Side-chain substitutions in a minibinder against a putative 3-methyladenine DNA glycosylase

The target was a putative 3-methyladenine DNA glycosylase from Micromonosporaceae.

Target sequence: MTGAARPAPAADDPTRLPAPTAVPRLADRRPAALPGPVDYSWLHAPAAQVAETARALLGWELSAGGVRLRLTEVEAYAGTGEDPASHAHRGPTPRTRVMFGPAGRAYTYFVFGVHWCLNVVCGADGEAAAVLLRAGEAVDGLDLARERRGEVPDRDLARGPARLVVALGITAEANGTSMVDGTGPLLLTPPTRPVAPSAVSAGPRVGVAAAHDVPWRYWITGDPTVSAYRRHVPRRRGGSPQQSRVG

Starting binder: SDDDSADGLSQEQVEGIAEDAKKVLELDDSDEAKRKMGRWLRKHYSPRQARRILRALRKKMAQ

Predicted starting complex, target first:
Amino acid sequence: MTGAARPAPAADDPTRLPAPTAVPRLADRRPAALPGPVDYSWLHAPAAQVAETARALLGWELSAGGVRLRLTEVEAYAGTGEDPASHAHRGPTPRTRVMFGPAGRAYTYFVFGVHWCLNVVCGADGEAAAVLLRAGEAVDGLDLARERRGEVPDRDLARGPARLVVALGITAEANGTSMVDGTGPLLLTPPTRPVAPSAVSAGPRVGVAAAHDVPWRYWITGDPTVSAYRRHVPRRRGGSPQQSRVG
Amino acid sequence: SDDDSADGLSQEQVEGIAEDAKKVLELDDSDEAKRKMGRWLRKHYSPRQARRILRALRKKMAQ
Repeated sequence: MTGAARPAPAADDPTRLPAPTAVPRLADRRPAALPGPVDYSWLHAPAAQVAETARALLGWELSAGGVRLRLTEVEAYAGTGEDPASHAHRGPTPRTRVMFGPAGRAYTYFVFGVHWCLNVVCGADGEAAAVLLRAGEAVDGLDLARERRGEVPDRDLARGPARLVVALGITAEANGTSMVDGTGPLLLTPPTRPVAPSAVSAGPRVGVAAAHDVPWRYWITGDPTVSAYRRHVPRRRGGSPQQSRVG
Repeated sequence: SDDDSADGLSQEQVEGIAEDAKKVLELDDSDEAKRKMGRWLRKHYSPRQARRILRALRKKMAQ
């Protein structure tokens, strides 16, 4: 039991409600004109369908901390034993327990040993599946996003999973909170500008040591908020790697 | 130089991981963050994969 640095203790305790942070609640949301409730049932689709769930998140909007992002790049991760790249591959741990809970919850995870990233939990309760949010376009709250991100072009405000978390002003205390009912610091809402299937690119996930051929990263084709992970110049020795081209 | 795909990562994937890592270090550029990054990479990748990623990261950080 020695030497393990723990992340924030609140993230590992499912009975502990996160304290509100400095992030404002959605108190300034305008009343819906006449629409019925937002349909989130597609987040509960079986974990085997996590790729379709991830693709469906493109164009949805995420509000937190006075900022609203249109989601432009996502990655899918499957459940126990099905996806070696998934945090849940070997079953639940204190860190990954949130992935096995109800769909529509936030799952924050510490990457590179340095910074948080944000996932949406998917699948039936008890199944592990998640969608990593890799990039977004700030469509509201730009002054606050710029304050958090510093002097960067607007296209770079949330262009990467760690940048996205900073732009939204969320912390590890968001872990396990609902993204679908307005009770937590995060809320998913339907696209104001839906994404046509023909406008979606797919390719290998970034940052996986295994299952690198699985094309479970999806992005809006040509969107300037999406990082370019394409072609690099080969060395003169003539050894080009196998070309795996995406987006 | 070795065949870039021999350890299961394409060079495109190595560059993508290094780019994500660079963006994190732009948010926290302390020497401690760099040390944590290196330890994390060596924990989550094979030694050869980690060396390739760290080389790409150092090159990106120097630009």

All structures and binding effects described here came from computational prediction, not from laboratory measurement.

1. The first candidate carried E12->K in the binder's first helix, where the glutamate had rested against target Y229 and R230. Under this substitution, predicted affinity fell sharply, and the starting design remained the current lead. The binder could no longer be placed on the target reliably, so there were no new contacts to interpret. Repulsion between the lysine and target R230 was a plausible cause.

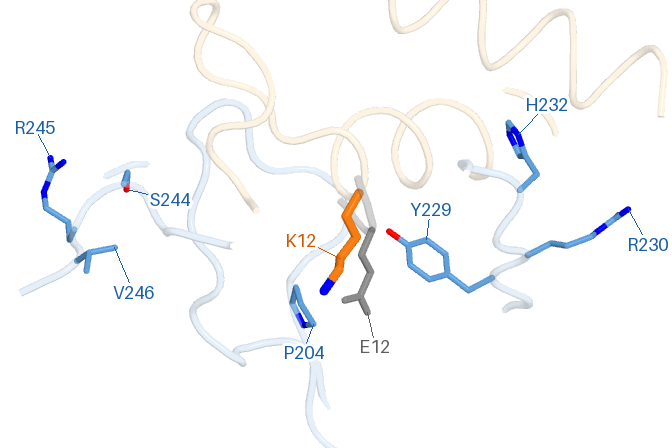
The site of E12->K with target Y229, R230 and H232, showing the old side chain in gray, the new one in orange and target residues in blue. These views use one predicted model apiece and draw its polar contacts as dashes; the discussion ignores those that don't recur across predictions.

2. K23->D reversed a charge farther along helix 1. The lysine had hydrogen-bonded to target S227 and the R159 backbone, while sitting near the positive charges of R159 and R163. In the model, the substitution rendered the binder stickier toward the target, and this candidate became the current lead. D23 formed a salt bridge with target R163, and the binder shifted, gaining contacts with target P161, R205 and A228. Turning repulsion into attraction probably explained the gain.

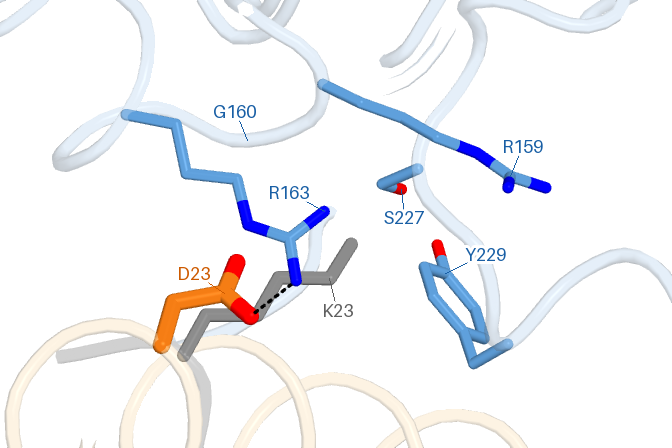
K23->D with target R159, G160, R163, S227 and Y229.

3. This candidate combined E15->Q in helix 1 with A33->I in helix 2. E15 had no stable partner, while A33 lay against target V114. With both substitutions made, the binder was expected to bind worse, and neither was kept. Q15 only grazed target Y229, and I33 still met V114, but binder V24 lost target V114 and binder L27 lost target A162. The bulkier isoleucine may have nudged the binder out of position, although its effect was not isolated.

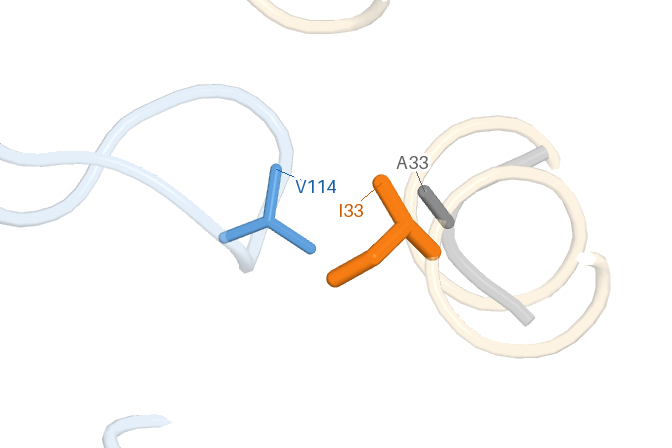
A33->I beside target V114.

4. L9->F, D20->N and Y45->F came together. Loop residue L9 had brushed target V208; D20, in helix 1, had touched target F112 and P161 and formed a salt bridge with R134; loop residue Y45 had touched target A209 and hydrogen-bonded to the G207 backbone. Relative to the current lead, the modelled interaction was weaker, and the set was dropped. Both phenylalanines lay against target A209, while N20 kept F112 and bonded to the V206 backbone. Losing the salt bridge or the tyrosine's hydrogen bond could each have contributed.

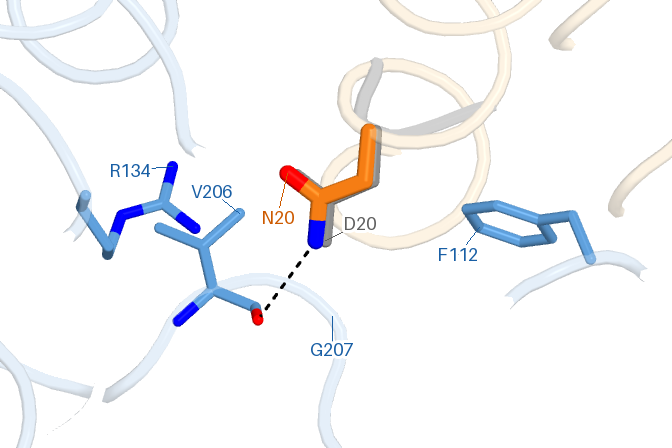
D20->N with target F112, R134, V206 and G207, with the old binder laid onto the new pose.

5. Here D20->N was joined by L9->A and L27->F. Binder D20 had paired with target R134, L9 had skimmed V208, and L27, late in helix 1, had nestled against target H115, A162 and V166. Under these substitutions, computed affinity dropped steeply, so the current lead stood. A9 made no lasting contact, N20 retained only target F112, and F27 spread onto target R149 and R163 as the binder moved. The missing salt bridge and an oversized ring were both reasonable suspects.

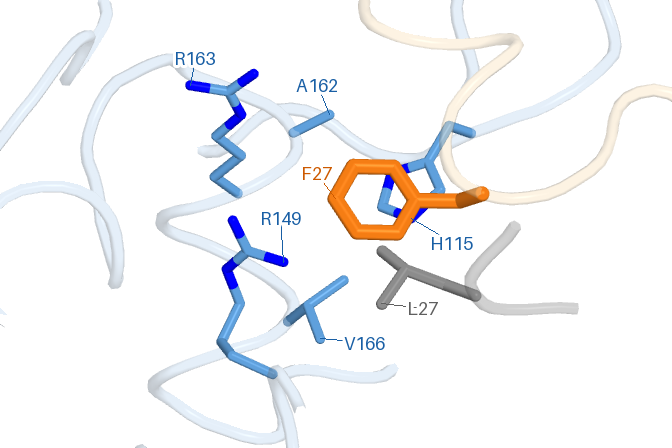
L27->F among target H115, R149, A162, R163 and V166.

6. L27->E alone replaced the leucine lying against target H115, A162 and V166. In the prediction, it left the binder far less sticky and was discarded. E27 formed a salt bridge with target R149 but gave up the leucine's packing. This patch apparently favored nonpolar contact, and an ion pair at its edge could not repay the loss.

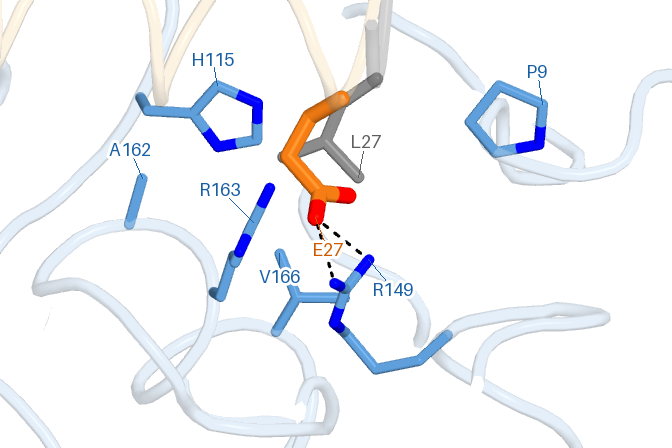
L27->E with target H115, R149, A162, R163 and V166.

7. E15->Q and G16->Q changed neighbors in helix 1. E15 had no persistent contact, and G16 had only just reached target V206 and Y229. With the pair made, the binder was predicted to bind about equally well, and the current lead was retained. Q15 stayed free, while Q16 settled against target V206 and Y229. The added contact brought no evident benefit, perhaps because holding a flexible side chain still carries its own cost.

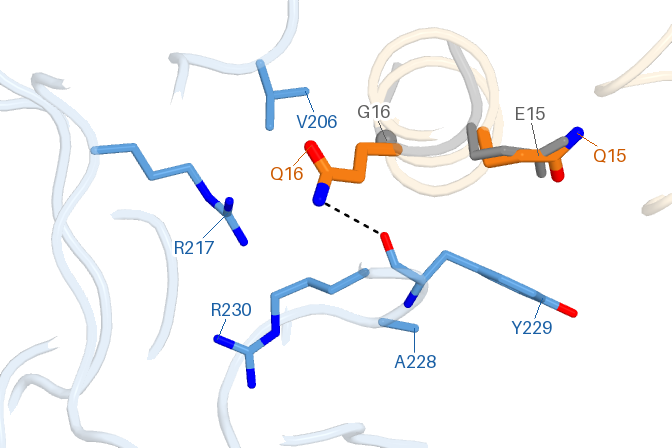
G16->Q and E15->Q with target V206, A228, Y229 and R230.

8. S1->G altered the binder's N-terminus, which had no steady partner, and L27->I altered the residue facing target H115, A162 and V166. Relative to the current lead, the predicted interaction was stronger, and both substitutions were carried forward. I27 kept the same partners, G1 remained unengaged, and binder D28 gained contact with target V114. Isoleucine was the likelier contributor, possibly because its branching fitted the patch more closely, but neither substitution was tried alone.

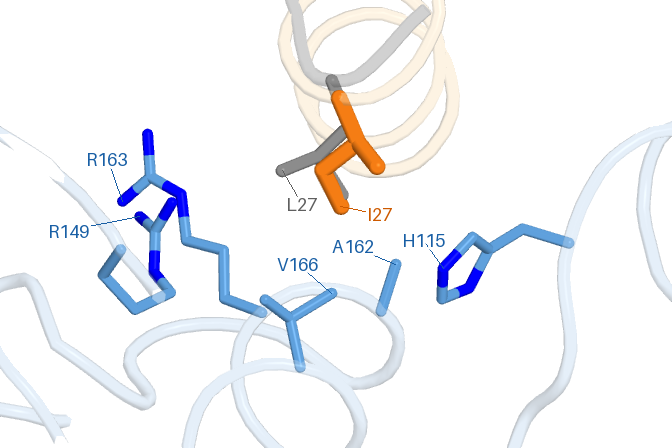
L27->I with target H115, R149, A162, R163 and V166.

9. This candidate carried K22->E, E26->D and W40->Y. In helix 1, K22 had sat near the like-charged target R163, with which E26 formed a salt bridge. In helix 2, W40 had covered target V111, F112 and G113. Under these substitutions, modelled affinity rose, making this the current lead. E22 lightly touched target R163, D26 bridged both R149 and R163, and Y40 kept only F112. The binder also shifted, its Q13 trading a hydrogen bond to the target H212 backbone for one to A209. Better charge matching around the arginines was a likely reason, though the contributions could not be separated.

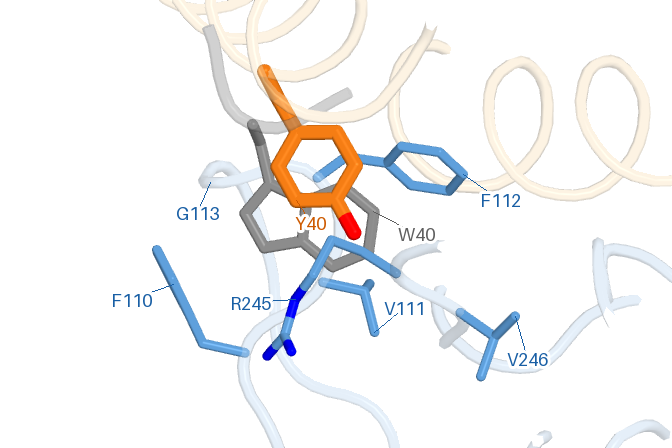
W40->Y with target F110, V111, F112 and G113.

10. D7->P, E12->D and I27->M were tried together. Loop residue D7 had no regular partner, E12 had touched target H232 and made a backbone hydrogen bond to Y229, and I27 by now contacted target H115, R149, A162, R163 and V166. With all three made, the binder was expected to bind much worse, and none was kept. P7 stayed unengaged, D12 touched target Y229 without the hydrogen bond, and M27 reached only A162 and V166. Looser anchoring at either end of helix 1 may have been responsible.

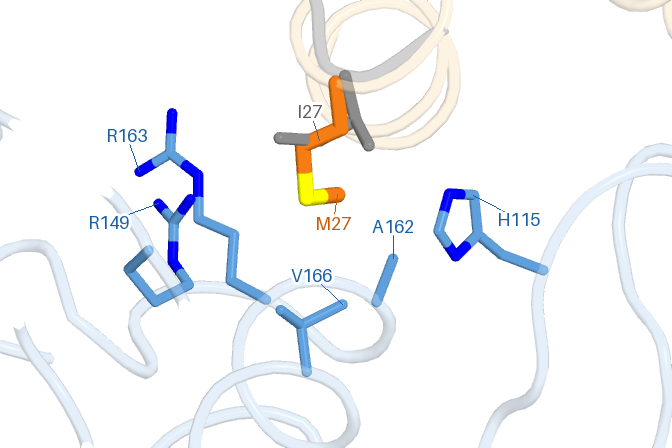
I27->M with target H115, R149, A162, R163 and V166, with the old binder superimposed on the new pose.

11. V24->L enlarged a helix 1 residue seated against target F112, V114 and H115. Relative to the current lead, it made the computed interaction far weaker and was rejected. L24 kept those partners and added target V111 and A162, while binder I27 lost target R149. The contacts alone did not explain so large a drop. The site may simply have been too tight for an extra carbon.

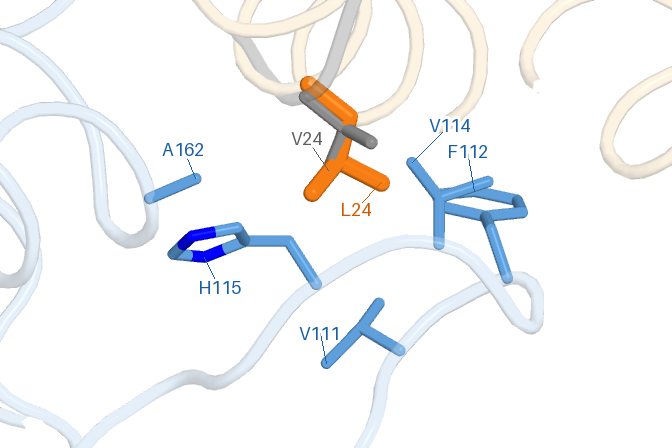
V24->L among target V111, F112, V114, H115 and A162.

12. V24->S and I27->Y changed adjacent turns of helix 1. The valine had met target F112, V114 and H115, and the isoleucine the neighboring patch around A162 and V166. Under this pair, predicted affinity plunged, and the current lead stayed. No dependable bound arrangement emerged. Serine presumably offered too little nonpolar surface, tyrosine too much bulk, or both.

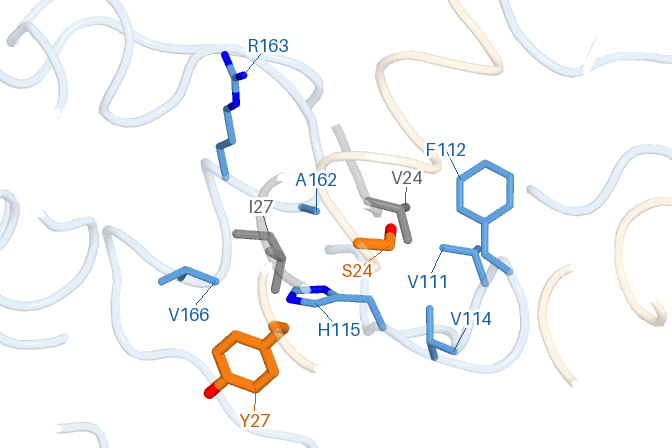
I27->Y and V24->S with target F112, V114, H115, A162 and V166.

13. D23->E was paired with Y40->F. Binder D23 had lain along target G160, P161 and A162, hydrogen-bonding to the A162 and R163 backbone and forming a salt bridge with R163; Y40 had touched target F112. As modelled, the pair rendered the binder much less sticky and was not adopted. F40 still met target F112. E23 kept the backbone bonds but lost the salt bridge, and binder E12 and E19 lost their hydrogen bonds to the target. The longer acid may have displaced the helix, though a role for the missing tyrosine hydroxyl could not be excluded.

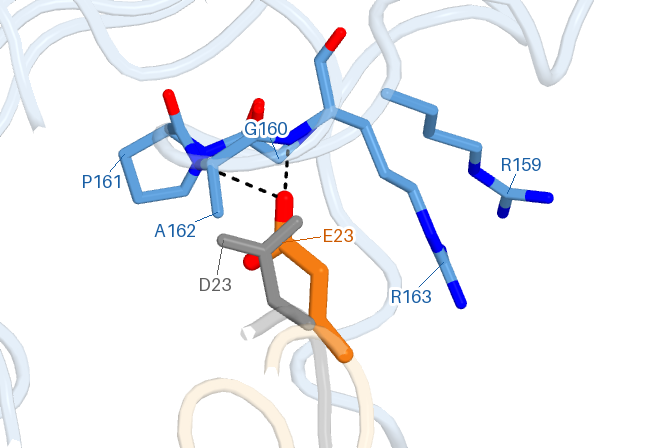
D23->E beside target R159, G160, P161, A162 and R163.

14. H44->R replaced a helix 2 residue with no sustained target contact. With this substitution made, the binder was predicted to bind about as well as before, so H44 stayed. R44 found no partner either, although a shift in the binder brought its E12 and E19 into new contacts around target Y229. The position probably lay too far outside the interface to matter much.

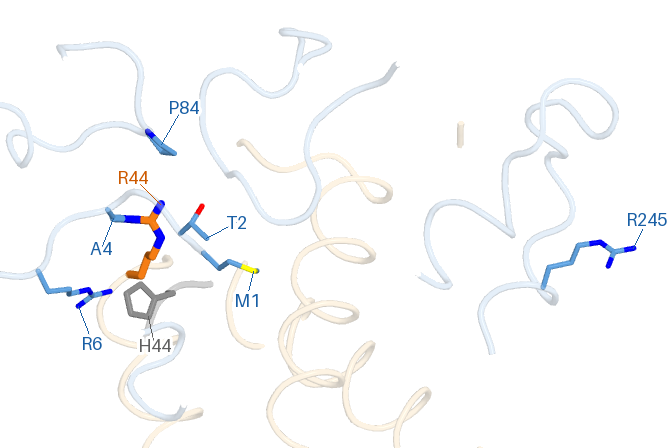
H44->R with target M1, T2, A4, R6, P84 and R245.

15. This candidate combined Q13->L with D23->E. Binder Q13, early in helix 1, had touched target H212 and bonded to the A209 backbone, while D23 had held the target's G160 to R163 stretch. Relative to the current lead, the predicted interaction was much weaker, and both were dropped. L13 lay against target P204, H212 and Y229 without a hydrogen bond. E23 again lacked the salt bridge, and binder E12 and E19 lost the same bonds as in candidate 13. That repetition implicated glutamate's extra length, without isolating it.

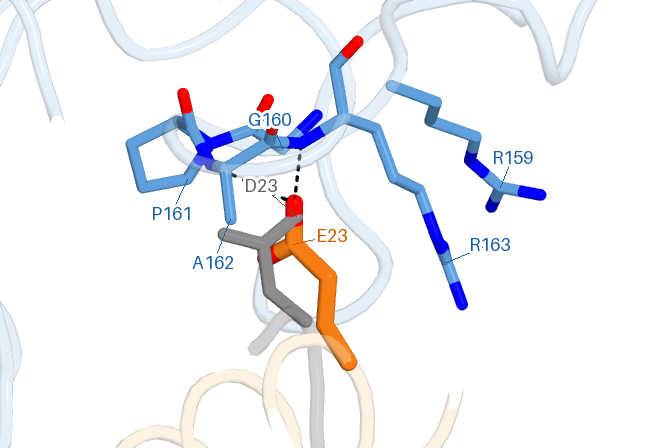
D23->E with the target segment from R159 to R163.

16. I17->S and Y45->E introduced polar side chains in helix 1 and a loop, respectively. I17 had pressed against target F112 and G207, while Y45 by now only skimmed target A209. Under these substitutions, computed affinity fell a long way, leaving the current lead in place. S17 scarcely reached target F112, V206 and G207, and E45 had no stable contact. Lost hydrophobic cover over F112 seemed the likelier cause, though the new charge may have contributed.

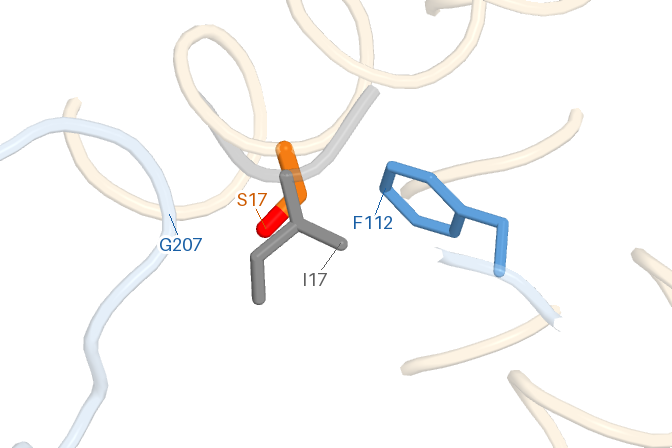
I17->S with target F112 and G207.

17. D23->H replaced the aspartate that had paired with target R163 and bonded to the backbone at A162 and R163. In the model, it made the binder far less sticky and was not kept. H23 hydrogen-bonded to target R163 and the R159 backbone, but the aspartate's bonds were gone, and binder E12 and Q13 lost hydrogen bonds as the pose changed. A larger, mostly neutral ring apparently could not stand in for a compact negative charge.

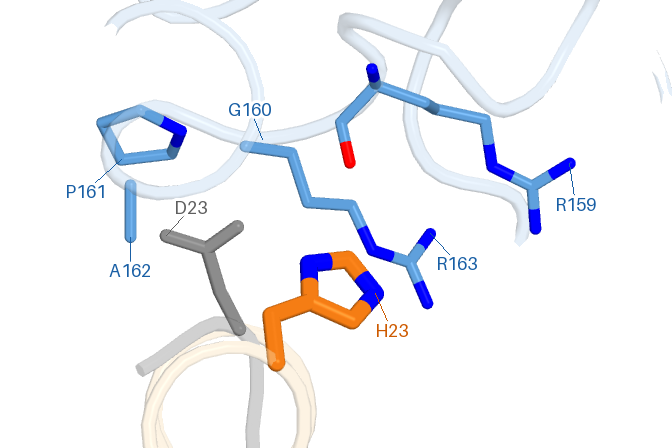
D23->H with target R159, G160, P161, A162 and R163.

The best design overall was candidate 9, which carried S1->G, K22->E, K23->D, E26->D, L27->I and W40->Y. It was predicted to bind far better than the starting design, and its interface was modelled with confidence.

Final binder: GDDDSADGLSQEQVEGIAEDAEDVLDIDDSDEAKRKMGRYLRKHYSPRQARRILRALRKKMAQ

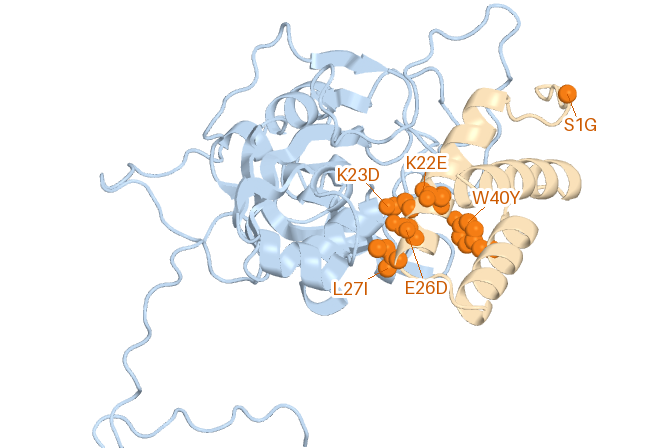
The whole final complex, with the target in pale blue, the binder in pale orange and side chains that differ from the start as orange spheres.

Against this target, the predictions favored a helix presenting short acids to the target's arginines: binder D20 to R134, D23 to R163 and the adjoining backbone, and D26 to R149 and R163. The evidence was clearest at binder position 23, where aspartate beat lysine and histidine directly and both glutamate candidates fared poorly.

They also favored compact, branched hydrophobic side chains: binder I17 and V24 on target F112, and binder I27 on target H115, A162 and V166. Binder A21, M37, Y40 and L41 completed the packing around F112, while binder E12, Q13 and E19 supplied hydrogen bonds to the target's loops at Y229, A209 and A228.

The predictions argued against lysine at binder positions 12 and 23, leucine at 24 and glutamate at 27. Combined substitutions also cast doubt on neutralizing D20, on serine at 17 or 24, and on aromatics or methionine at 27. Extra contacts alone did not reliably raise predicted affinity; matching each site's charge and size appeared to matter more.